The starting design was a 94-residue helical minibinder, modelled against an HTH merR-type domain-containing protein from Nitrospiraceae. It sat with helices 4 and 5 against a helical face of the target and its flanking loop, while helices 1 and 3 reached the target's C-terminal tail.

Target sequence: MSDRLLMTNDAARLLERAGPTVRYYERIGRLPAQRTADGTRLFKEEDVMKLKKELDGSKGLEAVIGV

Starting design: PLLRIRILKKFLRKGPVSKKQRALAEAVIAQLEAEAAASENPEAEEAEERSMSLDSLMNMMARSVEGVGYRQGYTEDEIDDLLAPIFHFMRELA

Co-folded model of the target and the binder:
């Protein structure tokens, strides 16, 4: 199993999501990250691919926004 | 892009937001209003937004805010500082 570490933009590319969305997933605990000494997020490729499967499998939920 | 406009306007009415958050959100609204005005069928596009998953709509909002934010010189942190409460607001509406 690969232990490759990805930066935010690489994770975003794999997830087909915007960078801020990836940072939000980390903020709320959906996607764990390590931090470098200067604060840069690093994501395990394995964790990114796991989240991608979750996102691909949940696309049947519709937004119900009362505005 | 009408749904994202409605969400942003409702978010701003709930306040409080900082001056920077308000300025960026208003710039995003202006961009989305220009896109809607250029659209051949904005009501059909709104219906598509309403049919999306919450996660997909949140990501579309993130792309809008990010695009406008970087064009107008906002930092990554300033973009995230606006998006986090917007995402929280959207999750509460859902």
């Amino acid at each position: 199993m690969s232990d490759r570490l990805l930066m935010t933009n690489d994770a975003a590319r794999l997830l087909e999501r915007a960078g801020p969305t990836v940072r939000y997933y980390e903020r709320i605990g959906r996607l764990p990250a390590q931090r470098t000494a200067d604060g840069t997020r690093l994501f395990k490729e394995e964790d990114v691919m796991k989240l991608k499967k979750e996102l691909d499998g949940s696309k049947g939920l519709e937004a119900v926004i009362g505005v | 892009p009408l749904l994202r406009i409605r969400i942003l306007k409702k978010f701003l009415r709930k306040g409080p937001v900082s001056k920077k958050q308000r300025a960026l959100a208003e710039a995003v609204i202006a961009q989305l209003e220009a896109e809607a005005a250029a659209s051949e069928n904005p009501e059909a596009e709104e219906a598509e937004e309403r049919s999306m998953s919450l996660d997909s709509l949140m990501n579309m909002m993130a792309r809008s805010v990010e695009g406008v934010g970087y064009r107008q010189g906002y930092t990554e942190d300033e973009i995230d500082d606006l998006l986090a409460p917007i995402f929280h607001f959207m999750r509460e509406l859902a």

On binder helix 4, D55 formed salt bridges with target R17 and R30, N59 hydrogen-bonded to target A18 and T21, and M58 rested on target Y24. On helix 5, E76 and D80 paired with target R23, while L83 and F87 lay against target P20 and Y24. Binder R6, K10 and R50 met target V67 in the tail.

All structures and binding outcomes here were computed from modelled interfaces, and none was measured. Each candidate carried substitutions in the reference, meaning the best design up to that point, and was compared with it.

A84->S, compared with the starting design, was predicted to preserve affinity for the target. On binder helix 5, alanine and serine alike only grazed target R27, so the added hydroxyl found no steady partner. The reference stayed as it was.

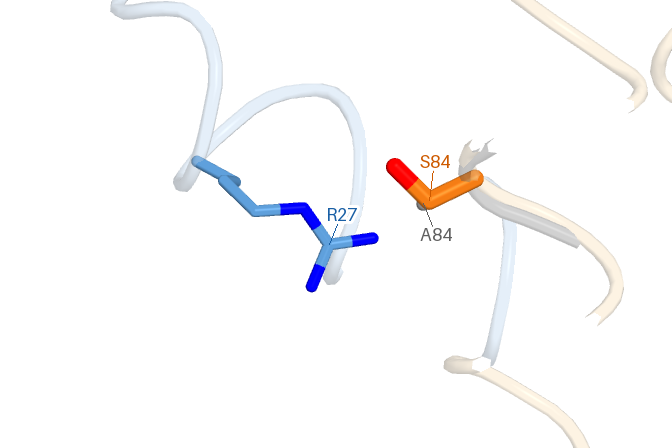
A84->S beside target R27, with the old side chain in gray, the new one in orange and target residues in blue. Each close-up shows one of several predicted models, with close polar atoms joined by dashes; the discussion ignores those that don't recur across predictions.

The N59->D variant seemed, in the model, to bind more strongly than the reference. The aspartate on helix 4 kept the asparagine's hydrogen bonds to target T21 and the A18 backbone, still lay against target R17, and added packing with T21. Nearby, binder D55 exchanged its R17 salt bridge for a backbone hydrogen bond, lost its bond to target Y25 and settled against target L55. A negative charge of nearly the same shape probably suited this arginine-rich surface. N59->D was carried forward.

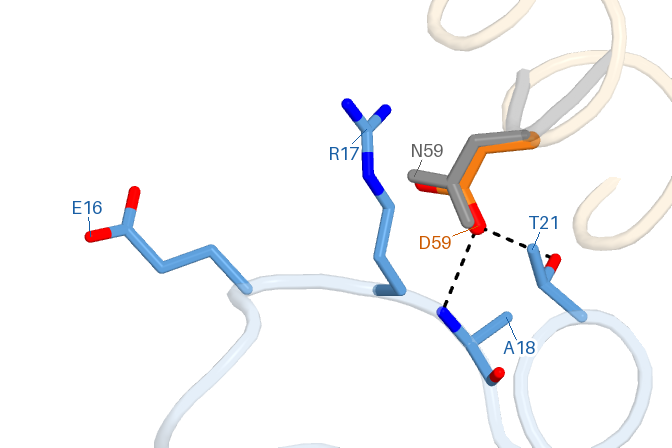
N59->D with target E16, R17, A18 and T21.

The sequence containing D55->E was predicted to bind more loosely. Glutamate at this helix 4 position kept the salt bridge to target R30 and reached target Y25, but gave up the backbone bond to target R17 and the packing on target L55. Binder D59 also lost its packing on target T21. Since the charge was unchanged, the extra methylene probably spoiled the local fit.

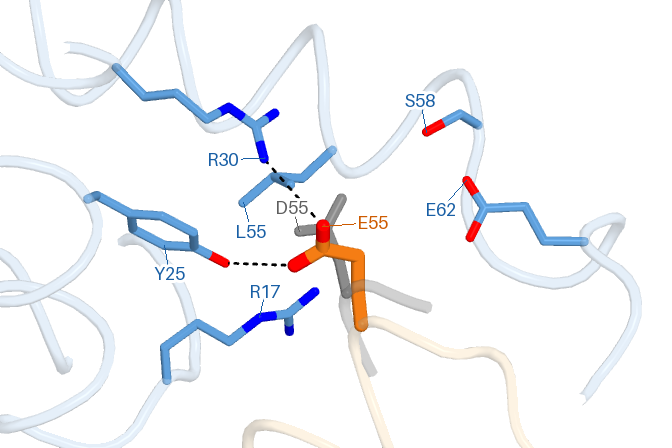
D55->E with target R17, Y25, R30 and L55.

For M58->L + M90->F, the prediction was a large reduction in binding. On helix 4, M58 had packed against target Y24, whereas the branched leucine only brushed Y24 and T21. On helix 5, M90 had grazed target I65, and phenylalanine made no lasting contact. Binder D55 also lost its backbone bond to target R17. Either substitution could have been responsible.

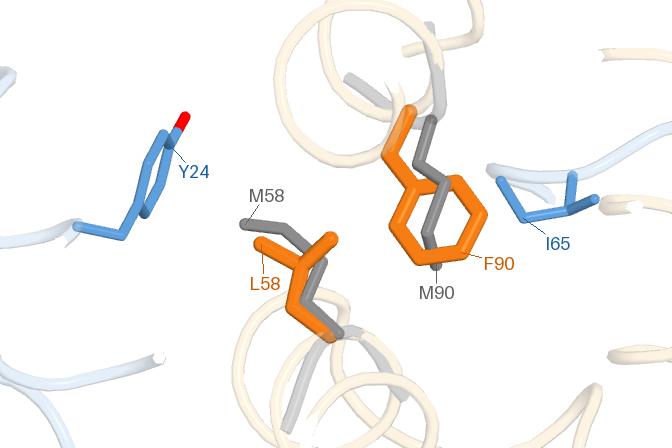
M58->L + M90->F with target Y24 and I65.

S56->D + H88->D, compared with the reference, was predicted to enhance affinity. S56 on helix 4 had scarcely reached target R17, and the aspartate formed a salt bridge with it. H88 on helix 5 had been similarly marginal at target Y24, and its replacement made a hydrogen bond there. Binder D55 regained its bond to target Y25, and binder R91 came to rest on Y24. Both carboxylates found suitable partners, though their separate contributions were unknown. The pair joined N59->D in the new reference.

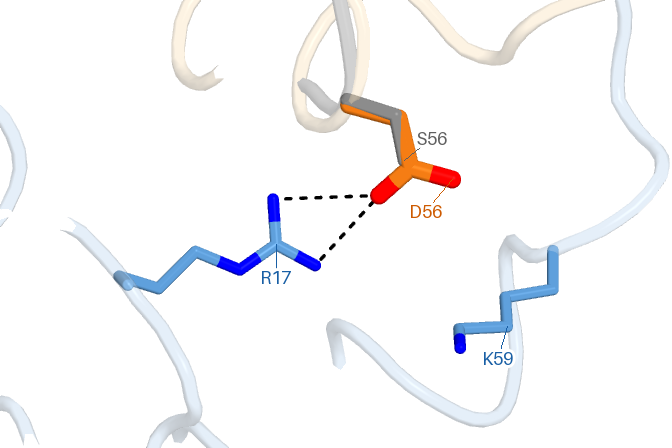
S56->D with target R17 and K59.

The R50->M variant appeared to bind less strongly than the reference in the model. Arginine on helix 3 had hydrogen-bonded to the backbone of target I65 and V67. The methionine side chain could donate no such bonds and had no steady contact. Binder K10 and L93 also came away from V67, and binder M52 lost its backbone pairing with target A63, suggesting that R50 helped hold the whole tail in place.

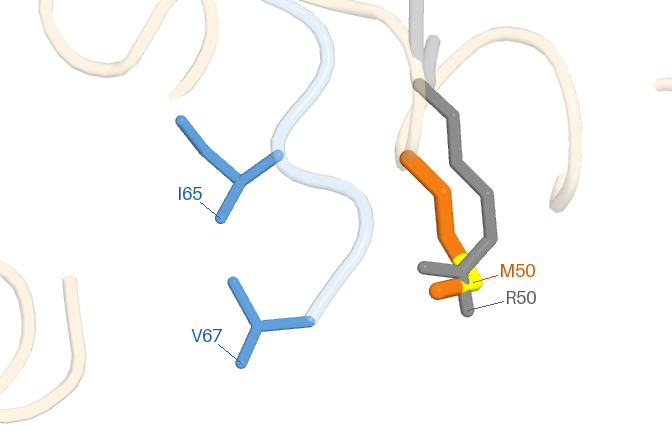
R50->M with target I65 and V67.

The sequence containing A84->S, now on the updated reference, was predicted to bind more loosely. Here A84 packed against both target Y24 and R27. Serine hydrogen-bonded to R27 but lost that packing, apparently a poor exchange. The substitution may have been harmless earlier because alanine then had little contact to lose.

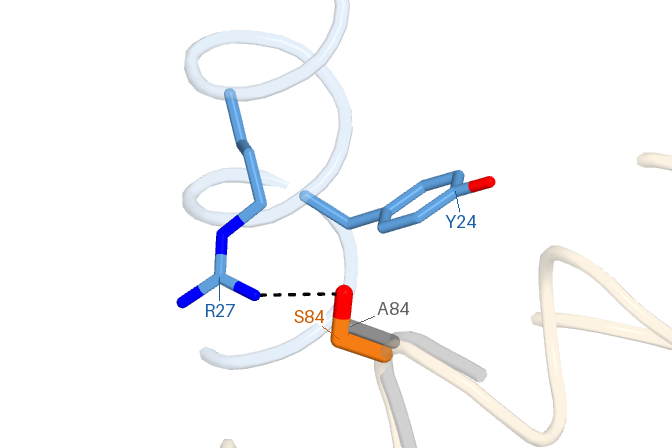
A84->S with target Y24 and R27.

For A84->S + P85->L, the prediction was essentially no change in binding. This time the serine kept the packing on target Y24 and R27 alongside its hydrogen bond to R27, and binder D81 gained a salt bridge with R27. Neither proline nor leucine at binder position 85 had steady target contact. Removing the proline may have let helix 5 accommodate the serine, but the pair offered no net advantage and was not kept.

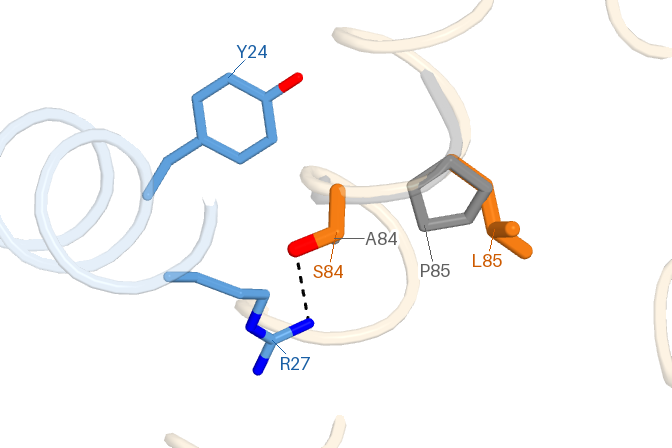
A84->S + P85->L with target Y24 and R27.

M90->E, compared with the reference, was predicted to reduce affinity sharply. The methionine's light touch on target I65 disappeared, and binder R6, I7 and K10 on helix 1 all lost their packing on target I65 or V67. New contact between binder F87 and target T21 did not compensate. M90 may have supported the nonpolar surface that received the tail, a role poorly suited to a charged side chain.

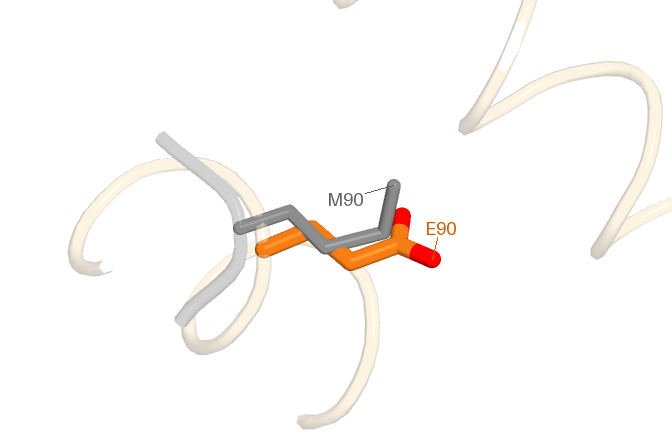
M90->E, with no target residue close enough to be drawn.

The D55->A variant seemed to bind far less strongly in the model. Alanine kept the backbone bond to target R17 but lost the salt bridge to target R30, the hydrogen bond to target Y25 and the packing on target L55. Binder I7 and R50 also lost their tail contacts, and a new salt bridge from binder D59 to R17 did not make up the difference. Together with the glutamate result, this suggested that the site needed both a carboxylate and aspartate's short reach.

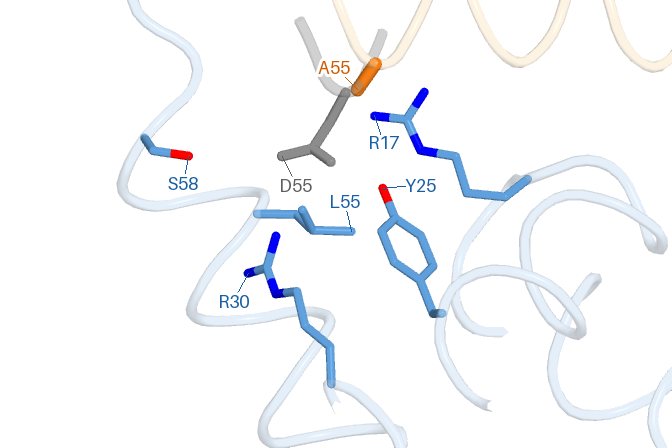
D55->A with target R17, Y25, R30 and L55.

The sequence containing P16->K was predicted to bind with about the same tightness. This binder loop position had no steady contact with the target as either residue, which probably explained its tolerance. The reference kept proline.

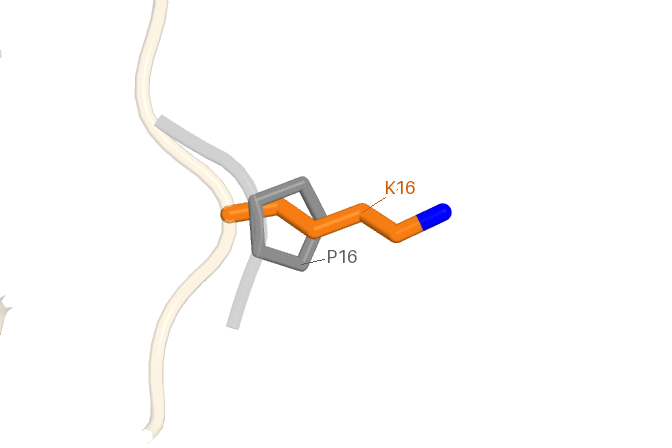
P16->K, with no target residue near enough to be shown.

For M52->F + D80->E, the prediction was much weaker binding. Phenylalanine in the binder loop retained the backbone pairing with target A63, and glutamate on helix 5 retained the packing and salt bridge with target R23. Elsewhere, binder D59, R63 and A84 lost their packing on target T21, A18 and Y24 respectively, although binder K10 and D88 gained contacts. The larger side chains may have shifted the helices, but the effect could not be assigned to either one.

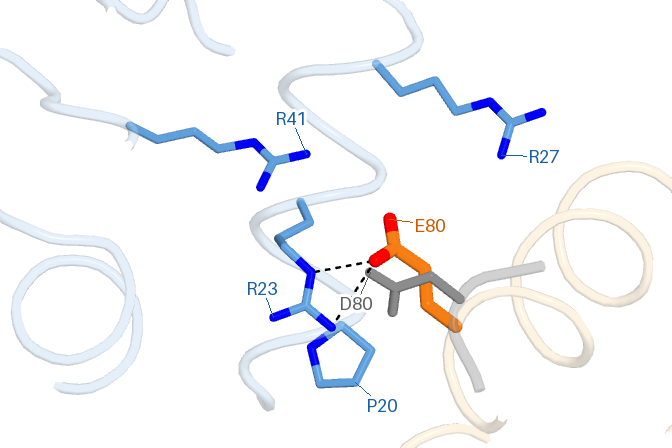
D80->E with target P20, R23, R27 and R41.

E66->D, compared with the reference, was predicted to reduce affinity. Both acids packed against target P20 from helix 4, and the visible loss was a more distant hydrogen bond, from binder D55 to target Y25. Glutamate's longer aliphatic stretch may have fitted the proline ring better, though the contacts did not establish this.

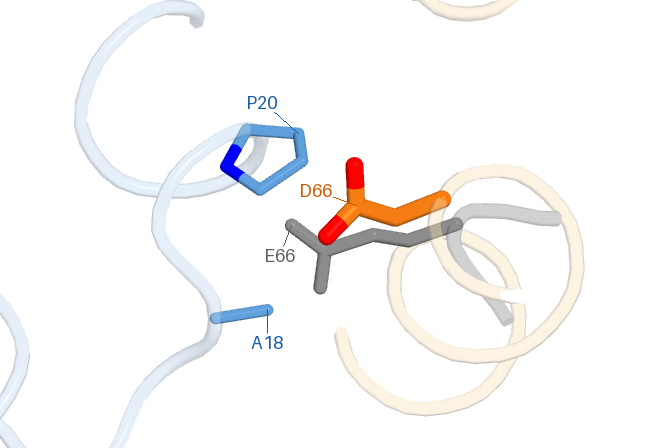
E66->D with target A18 and P20.

The I7->W + D59->Y variant was predicted to bind far less strongly, and the model could not place it reliably on the target. In the reference, I7 on helix 1 had packed against target I65, while D59 had fitted among target R17, A18 and T21. Large aromatic rings could have crowded either site, and tyrosine also removed a charge that had been favorable. Without a trustworthy pose, these explanations remained guesses.

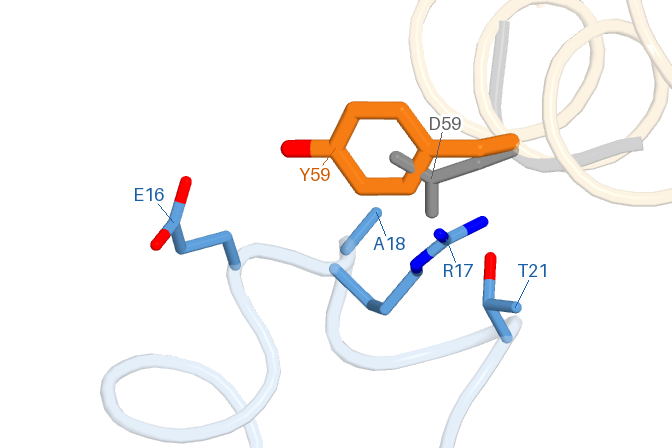
D59->Y, laid onto the reference's pose, with target E16, R17, A18 and T21.

The sequence containing L57->M was predicted to bind more loosely. Leucine on helix 4 had only skimmed target I65, and methionine had no steady contact at all. So small a change in contacts did little to explain the result.

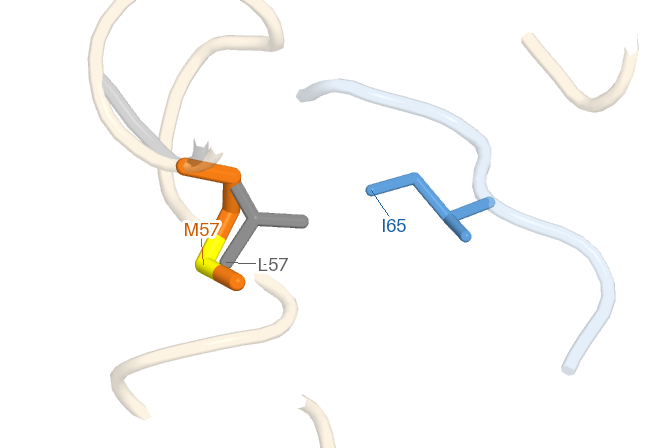
L57->M with target I65.

For E66->H, the prediction was reduced binding. Histidine still lay against target P20, while binder E76 lost its packing on target R23. With aspartate also unfavorable here, charge alone could not account for the preference, and glutamate's length and flexibility may have mattered.

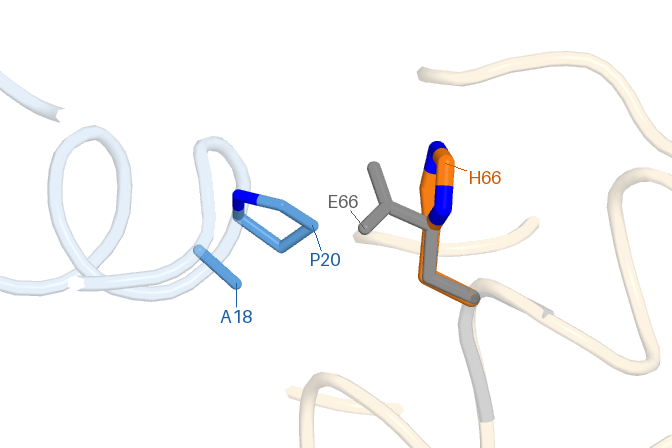
E66->H with target A18 and P20.

F87->Y, compared with the reference, was predicted to reduce affinity greatly. The ring on helix 5 stayed against target Y24, and its new hydroxyl hydrogen-bonded to target T21, including its backbone. However, binder D59 lost its packing on T21, binder R63 on target A18 and binder A84 on Y24. Making room for the hydroxyl probably disturbed a close fit, at a cost greater than the new bonds repaid.

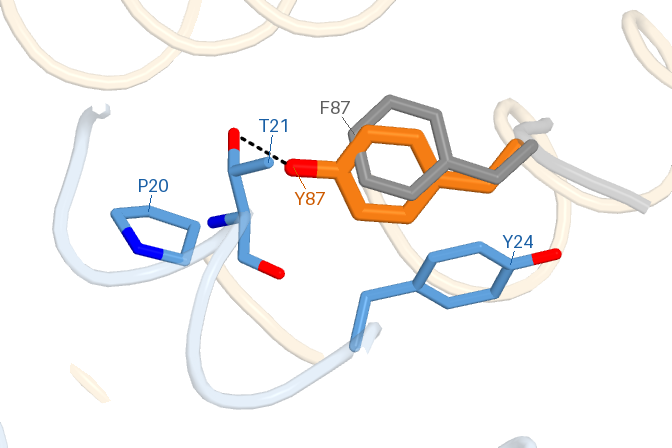
F87->Y with target P20, T21 and Y24.

The best design overall was the reference carrying N59->D + S56->D + H88->D. It was predicted to bind far better than the starting design, and its interface was modelled with confidence.

Final design: PLLRIRILKKFLRKGPVSKKQRALAEAVIAQLEAEAAASENPEAEEAEERSMSLDDLMDMMARSVEGVGYRQGYTEDEIDDLLAPIFDFMRELA

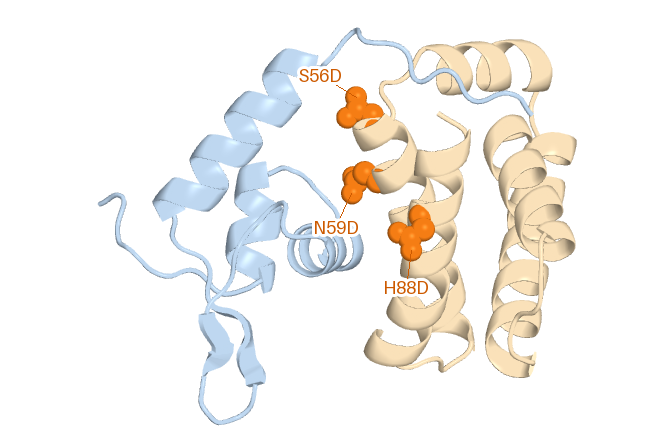
The whole final complex, with the target in pale blue, the binder in pale orange and side chains that differ from the start as orange spheres.

For this target, the predictions favored short acidic side chains on binder helix 4: D55 facing target Y25 and R30, D59 at target R17, A18 and T21, and D56 paired with R17. D56 was favored jointly with D88, which bonded to target Y24. Binder E76 and D80 supplied the acidic partners for target R23.

Around target P20 and Y24, the favored design used close, mostly nonpolar packing from binder M58, L83, A84 and F87, with glutamate preferred at binder position 66. At the target's tail, the predictions favored R50 as a hydrogen-bond donor to the backbone, nonpolar contact from binder I7 and L93, and retention of L57 and M90 nearby.

The changes to avoid were lengthening or removing the acid at binder position 55, shortening or replacing E66, losing R50, placing a charge at position 90 and adding a hydroxyl to F87. Added bulk at positions 7 and 59, or 52 and 80, was also disfavored, though only tested in pairs. New hydrogen bonds accompanied better predicted binding when the surrounding packing survived, and even then they did not guarantee it.